# Fitting a Helical Minibinder to an Inhibitor I9 Domain

A surface that mixes hydrophobic side chains, charged groups and exposed backbone poses a problem of chemical matching. A binder must cover the nonpolar parts while compensating any polar group that it strips of water. The site considered here, on an Inhibitor I9 domain-containing protein from *Panaeolus cyanescens*, posed this problem to a 93-residue minibinder.

Target sequence: MDTSSTNNTSPVLTINKAENPTGEHIIAVKKDANLEDVIKLAKDPKSVTRLDIIHAFCGTFDKETLDKFLSHPDVRRVSEDGFMDD

Starting binder: QSLMAQMLVKLLAKKAVEDPKAFDQIIDILDEVAAEGQFSSPEDRQEVLKAIKRLKELKETGGSRKEIEAALSEIMKLKSFRERFAKKWIAAQ

A model of the two together, with the target as the first chain:
């Protein structure tokens, strides 16, 4: 009777805040997942900047889209991109 | 500051050569810190990503301690990045 429990909960992701946000976000995808599948959730997928080396992408996203990323099983981190002061 | 960076780099390179799991952990934490963004410039981001790529290549090929130190030095010279890395590294130990 160890089958098919539908009440598995994933860790709740929250947006990692930046002190001086640029208005962009960085979406990091799990290493075993397809980066493009997550990019396709953006309203303008062609506008994102790919950070393939760290399996991530960045761009400007509205709240609806950010909420989709935060709940997506293949997303491991959502961060505000920011500028660091001296 | 560069002295602290040199000490951290030597520690990490030693662990990476001696323990493949530690090398994996170092790379995973580097990826996490880079995914937070917060670089002083796009050039700094690009240099960090290039160094991470180099470290991943060195892991695959069995790179020397000095090669690993060189790649880590390109990353750890950035003070904010180094401090965020060190915090995550210490927490993971």
């Amino acid at each position: 009777m160890d089958t098919s429990s539908t009440n598995n909960t994933s860790p709740v992701l929250t947006i990692n805040k930046a002190e001086n946000p640029t208005g962009e976000h960085i979406i990091a995808v799990k290493k075993d997942a397809n980066l493009e599948d997550v990019i396709k959730l953006a309203k303008d997928p062609k506008s994102v900047t790919r950070l393939d080396i760290i399996h991530a992408f960045c761009g400007t996203f509205d709240k609806e889209t950010l909420d989709k990323f935060l709940s997506h099983p293949d997303v491991r981190r959502v961060s505000e991109d920011g500028f660091m002061d001296d | 500051q560069s002295l602290m960076a040199q000490m951290l780099v030597k520690l990490l390179a030693k662990k990476a050569v001696e323990d493949p799991k530690a090398f994996d952990q170092i790379i995973d934490i580097l990826d996490e810190v880079a995914a937070e963004g917060q670089f002083s410039s796009p050039e700094d981001r690009q240099e960090v990503l290039k160094a991470i790529k180099r470290l991943k290549e060195l892991k695959e090929t069995g790179g020397s301690r000095k090669e690993i130190e060189a790649a880590l030095s390109e990353i750890m010279k950035l003070k904010s990045f180094r401090e965020r890395f060190a915090k995550k590294w210490i927490a993971a130990q």

All structures were computed, and the effect of each change was inferred from the predicted interface rather than measured.

At the start, the binder's helix 2 lay against target K31, I54, R77 and S79. The following loop reached target D81, G82 and M84, and helix 3 met target I53 and I54. Each variant was built on and compared with the baseline, the best design up to that point.

## 1. R45V/K88E

Carrying R45V/K88E, the design was predicted to be a weaker binder than the baseline. Binder R45, in helix 3, had grazed target L51, C58 and D81, while K88, in helix 5, had sat near the like charge of target R77. Reversing that charge might have relieved repulsion, but the variant could not be placed reliably, and neither change could be blamed alone.

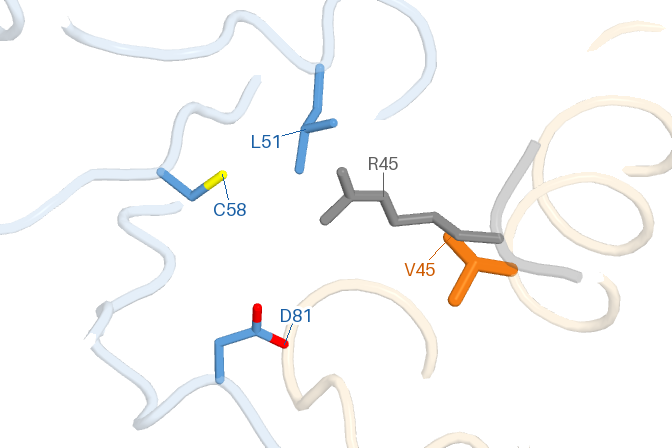
R45V is shown with target L51, C58 and D81, with the old side chain gray, the new one orange and target residues blue. In every panel, a dashed line is a polar contact in that particular model; some don't hold up in repeat predictions, and the text doesn't count them.

## 2. L49K

Following L49K, the modelled complex was far less stable. Binder L49, in helix 3, had rested against target I54, and with lysine no dependable binding geometry emerged. A charged group was probably costly to bury beside isoleucine.

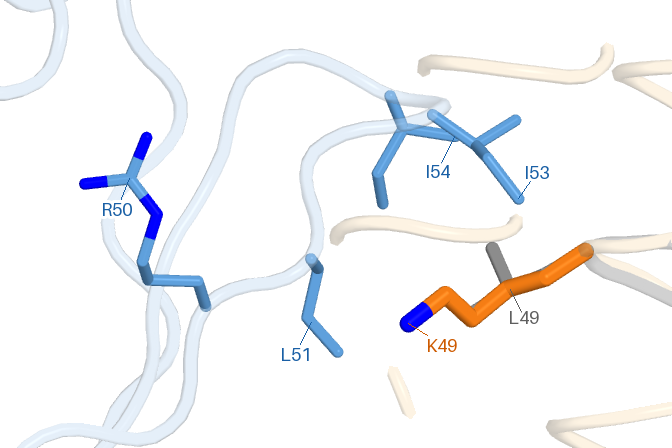
L49K is laid onto the earlier design's pose, beside target R50, L51, I53 and I54.

## 3. Q38F

For the Q38F variant, binding was expected to be far weaker than the baseline's. Binder loop residue Q38 had touched target A18 and M84 and made backbone hydrogen bonds with D81 and G82. The rigid ring may have suited this loop poorly, although the variant's placement was too uncertain to tell.

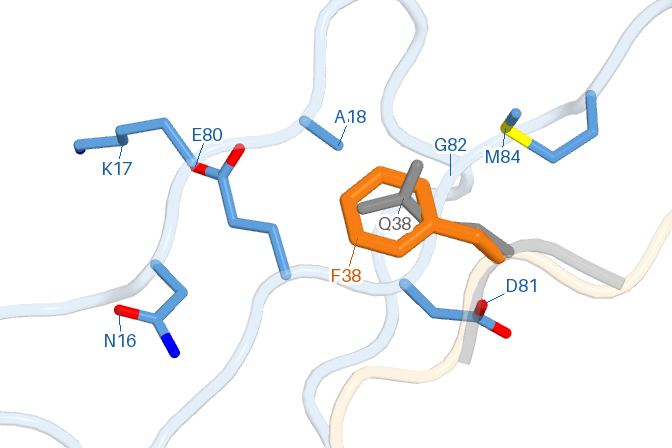
Q38F is shown among target N16, K17, A18, E80, D81, G82 and M84.

## 4. E32K

With E32K, predicted binding suffered greatly. Binder E32, in helix 2, had only brushed target R76 and R77, yet the variant found no convincing fit. Because charges act beyond direct contact, lysine plausibly turned attraction to these arginines into repulsion.

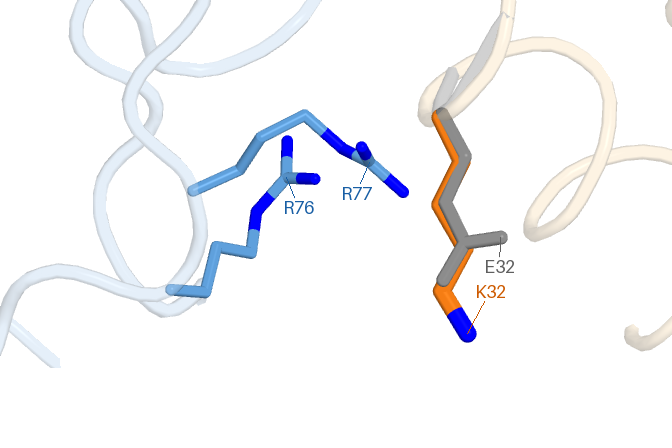
E32K is laid onto the earlier design's pose, beside target R76 and R77.

## 5. E36S/Q38R

Versus the baseline, E36S/Q38R was predicted to bind worse. In helix 2, binder E36 had lain against target R77 and formed a salt bridge with it, whereas serine made only glancing contacts. Binder R38 kept the backbone hydrogen bond to target D81 and the packing with M84, but lost the contacts with A18 and G82. Either change could have contributed.

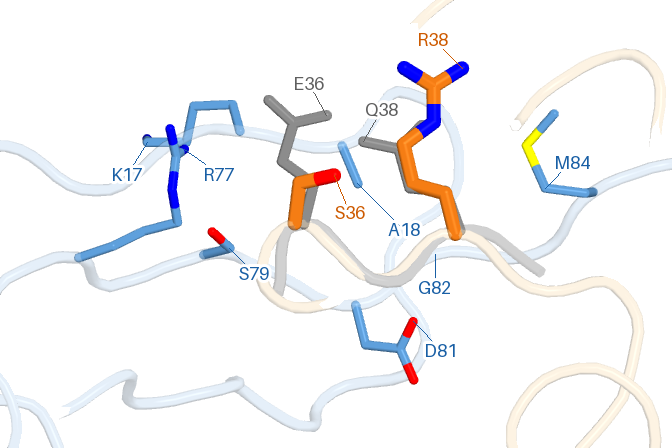
E36S and Q38R are shown with target K17, A18, R77, S79, D81, G82 and M84.

## 6. L49N

Carrying L49N, the design was predicted to be a much weaker binder. The packing of binder L49 against target I54 gave way to an unresolved complex. Asparagine is neutral and close to leucine in size, which suggested that polarity was unwelcome here even without charge.

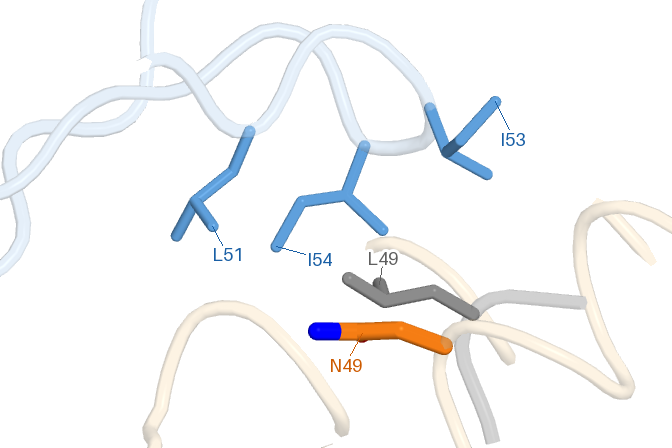
L49N is shown beside target L51, I53 and I54.

## 7. A35D/S80H

Following A35D/S80H, the computed complex was far less stable. Binder A35, in helix 2, had hydrogen-bonded through its backbone to target S79, and binder S80, in helix 5, had skimmed target M84. Aspartate may have crowded that close backbone approach, but with paired changes and no trustworthy geometry, the cause remained open.

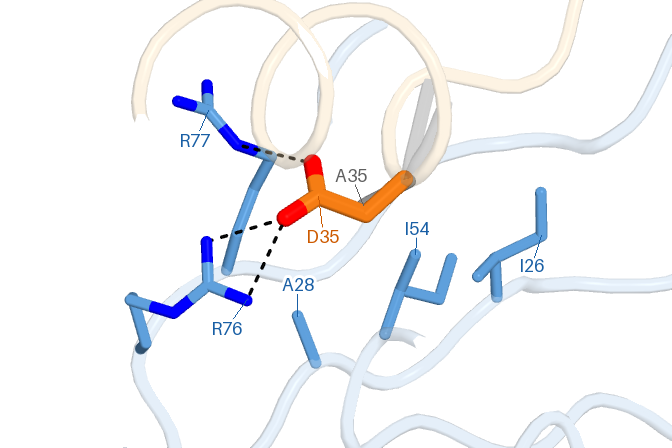
A35D is shown with target I26, A28, I54, R76 and R77.

## 8. Q38F/K53M

For the Q38F/K53M variant, binding was expected to be weaker than the baseline's. Binder F38 lay against target A18, G82 and M84 and kept the backbone hydrogen bond to D81, but lost the one with G82. In helix 3, binder M53 touched target I53 as lysine had. The loss was milder than with Q38F alone, a softening that the contacts did not explain.

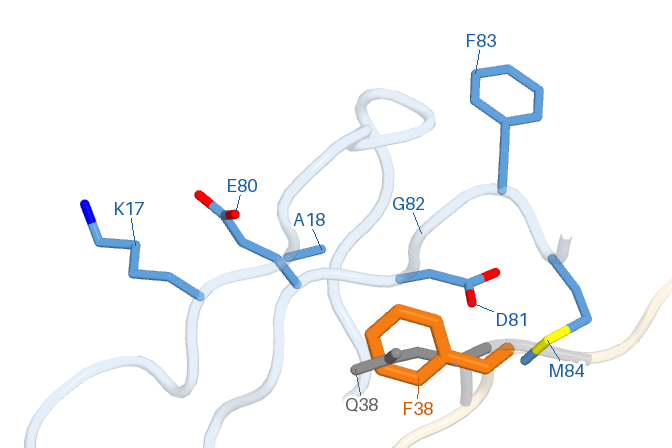
Q38F is shown among target K17, A18, E80, D81, G82, F83 and M84.

## 9. D31S

With D31S, predicted binding improved, and this variant became the baseline. In helix 2, binder D31 had formed a salt bridge with target K31 while pressing against target I54. Serine gave up the bridge and kept the packing. Stripping water from a carboxylate beside isoleucine may have cost more than the ion pair returned.

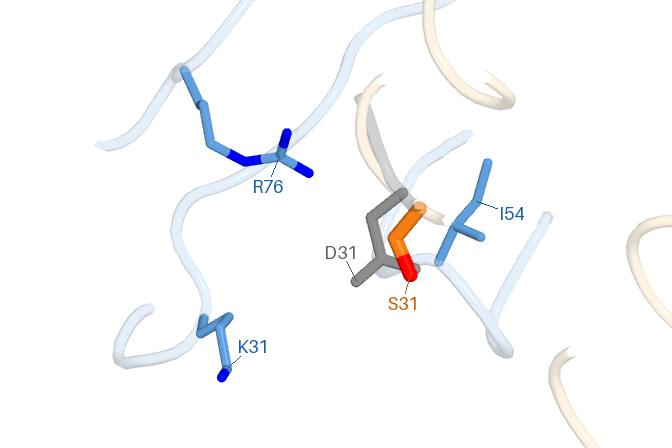
D31S is shown with target K31, I54 and R76.

## 10. L49V

Versus the new baseline, L49V was predicted to bind worse. Binder L49 had contacted target I54, whereas valine met target I53 instead. Hydrophobicity alone was apparently insufficient, since valine has a shorter reach than leucine and is less favorable in a helix.

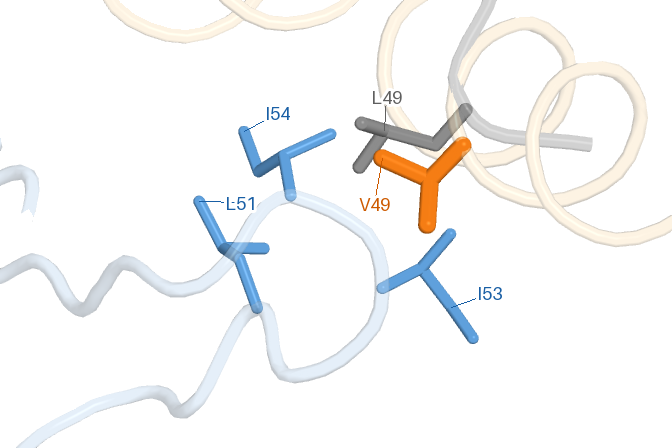
L49V is shown beside target L51, I53 and I54.

## 11. L49P/I52V

Carrying L49P/I52V, the design was predicted to be a far weaker binder. Binder L49 and I52 had covered target I54 and I53, respectively, and the variant had no reliable bound arrangement. Proline lacks the amide hydrogen used in helical hydrogen bonding and may have distorted helix 3, though the smaller valine could also have contributed.

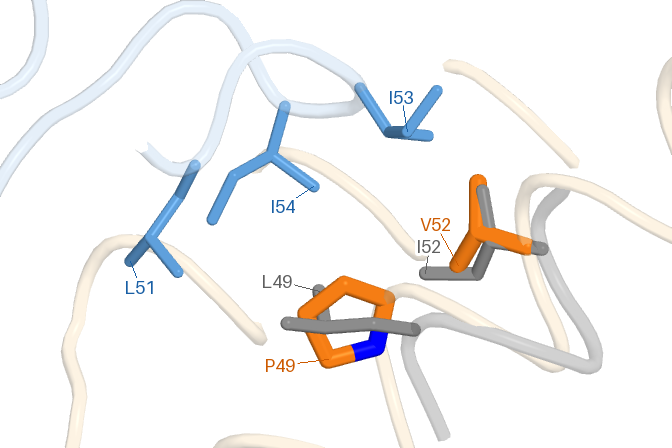
L49P and I52V are shown with target L51, I53 and I54.

## 12. S40P

Following S40P, the modelled complex was more stable, and the change joined D31S in the baseline. Binder loop residue S40 had hydrogen-bonded to the backbone of target M84, whereas proline rested against target D86. By restricting the backbone, proline may have held the loop in a shape suited to binding, outweighing the lost bond.

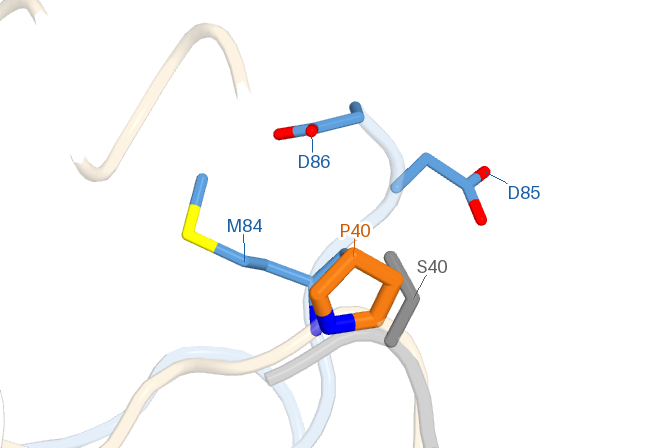
S40P is shown with target M84, D85 and D86.

## 13. L49F/K53F

For the L49F/K53F variant, binding was expected to be much weaker than the baseline's. Binder F49 still met target I54 and also reached L51, while binder F53 retained the contact with target I53. These contacts did not explain the loss, though the bulky rings may have kept helix 3 from seating well.

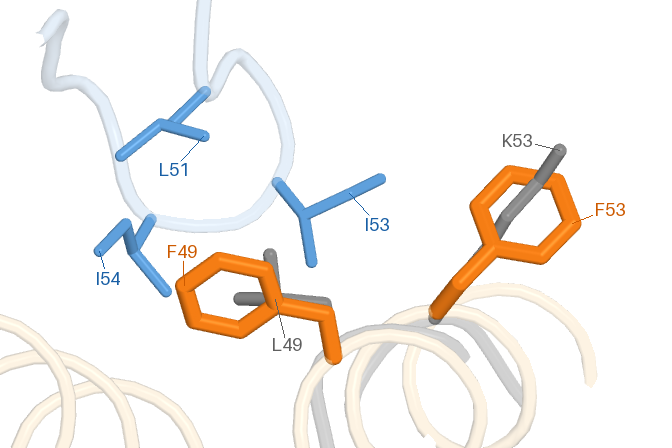
L49F and K53F are shown with target L51, I53 and I54.

## 14. D24E/E32D

With D24E/E32D, predicted binding improved, and both helix 2 changes entered the baseline. Binder D24 had made no consistent target contact, but the longer glutamate formed a salt bridge with target K31. Binder E32 by now bridged to target R76 and R77, and aspartate preserved that pairing. The new ion pair was a plausible source of the gain, but neither change was tested alone.

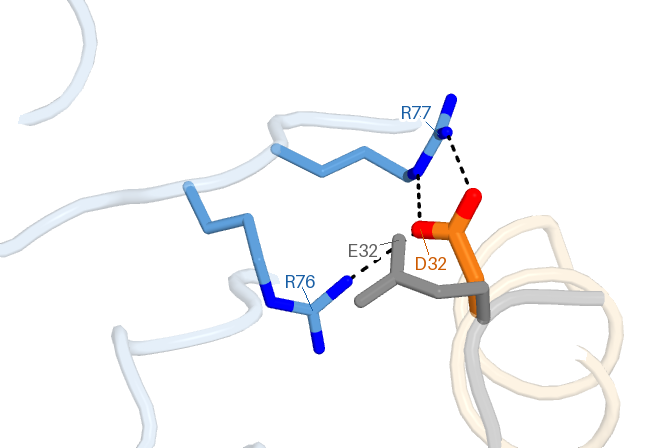
E32D is shown beside target R76 and R77.

## 15. E36K

Versus the baseline, E36K was predicted to bind far worse. Binder K36 still lay against target R77, but like charges now met where a salt bridge had been. The backbone hydrogen bond from binder A35 to target S79 also disappeared, suggesting that repulsion disturbed the neighboring contact.

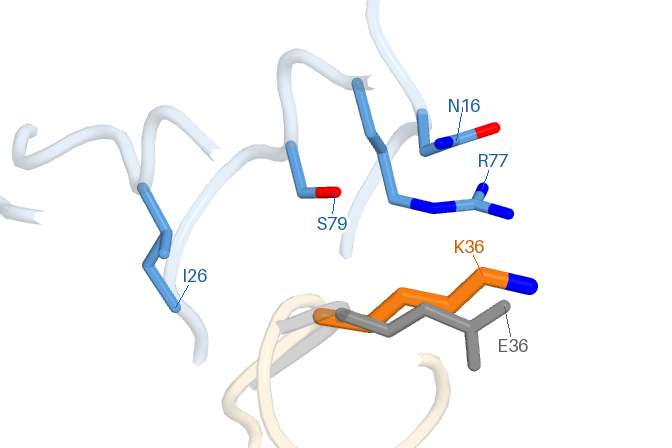
E36K is shown with target N16, I26, R77 and S79.

## 16. D28E

Carrying D28E, the design was predicted to be a weaker binder than the baseline. In helix 2, binder D28 had both nestled against target K31 and paired with its charge. Glutamate kept the salt bridge but lost the packing, so the shorter acid probably matched the spacing better.

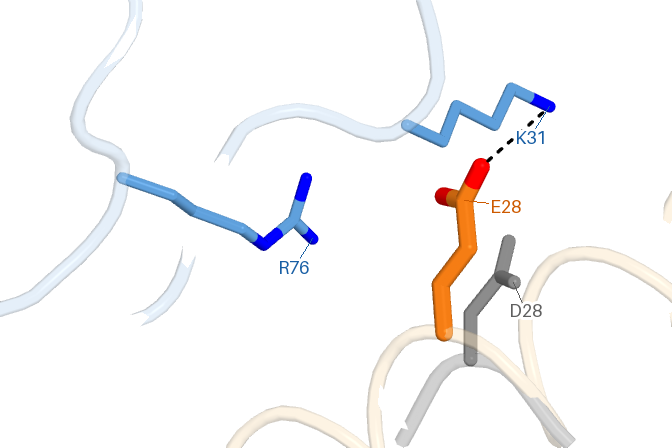
D28E is shown with target K31 and R76.

## What the target wanted

The best design carried D24E/D31S/E32D/S40P. Its interface was modelled with confidence, and it was predicted to bind far better than the starting binder.

Final binder: QSLMAQMLVKLLAKKAVEDPKAFEQIIDILSDVAAEGQFPSPEDRQEVLKAIKRLKELKETGGSRKEIEAALSEIMKLKSFRERFAKKWIAAQ

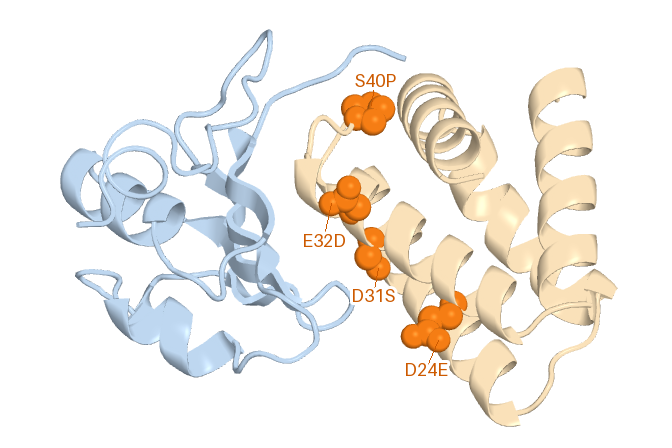
The whole final complex is shown with the target pale blue, the binder pale orange and the side chains that differ from the start as orange spheres.

The predictions favored an acidic face on binder helix 2, with E24 and D28 pairing with target K31, D32 with target R76 and R77, and E36 with target R77. Length mattered at position 28, where aspartate outperformed glutamate. At binder position 31, beside target I54, a small neutral serine was preferred to aspartate.

Target I53 and I54 called for well-fitted hydrophobic cover, supplied by binder A34, L49, I52 and the packing of K53. Leucine was the best residue tried at position 49.

The binder's backbone also carried part of the modelled interface, through hydrogen bonds from A35 to target S79, Q38 to target G82 and F39 to target M84. In that loop, the predictions favored glutamine at 38 and proline at 40. In the final model, binder R45 also paired with target D81, and binder K79 and S80 made backbone hydrogen bonds to target D86.

The predictions argued against lysine at binder positions 32 and 36, phenylalanine at 38, and charged, polar or shorter side chains at 49. Proline or aromatic rings in helix 3, and aspartate at 35, also merited caution, although they appeared only in paired changes.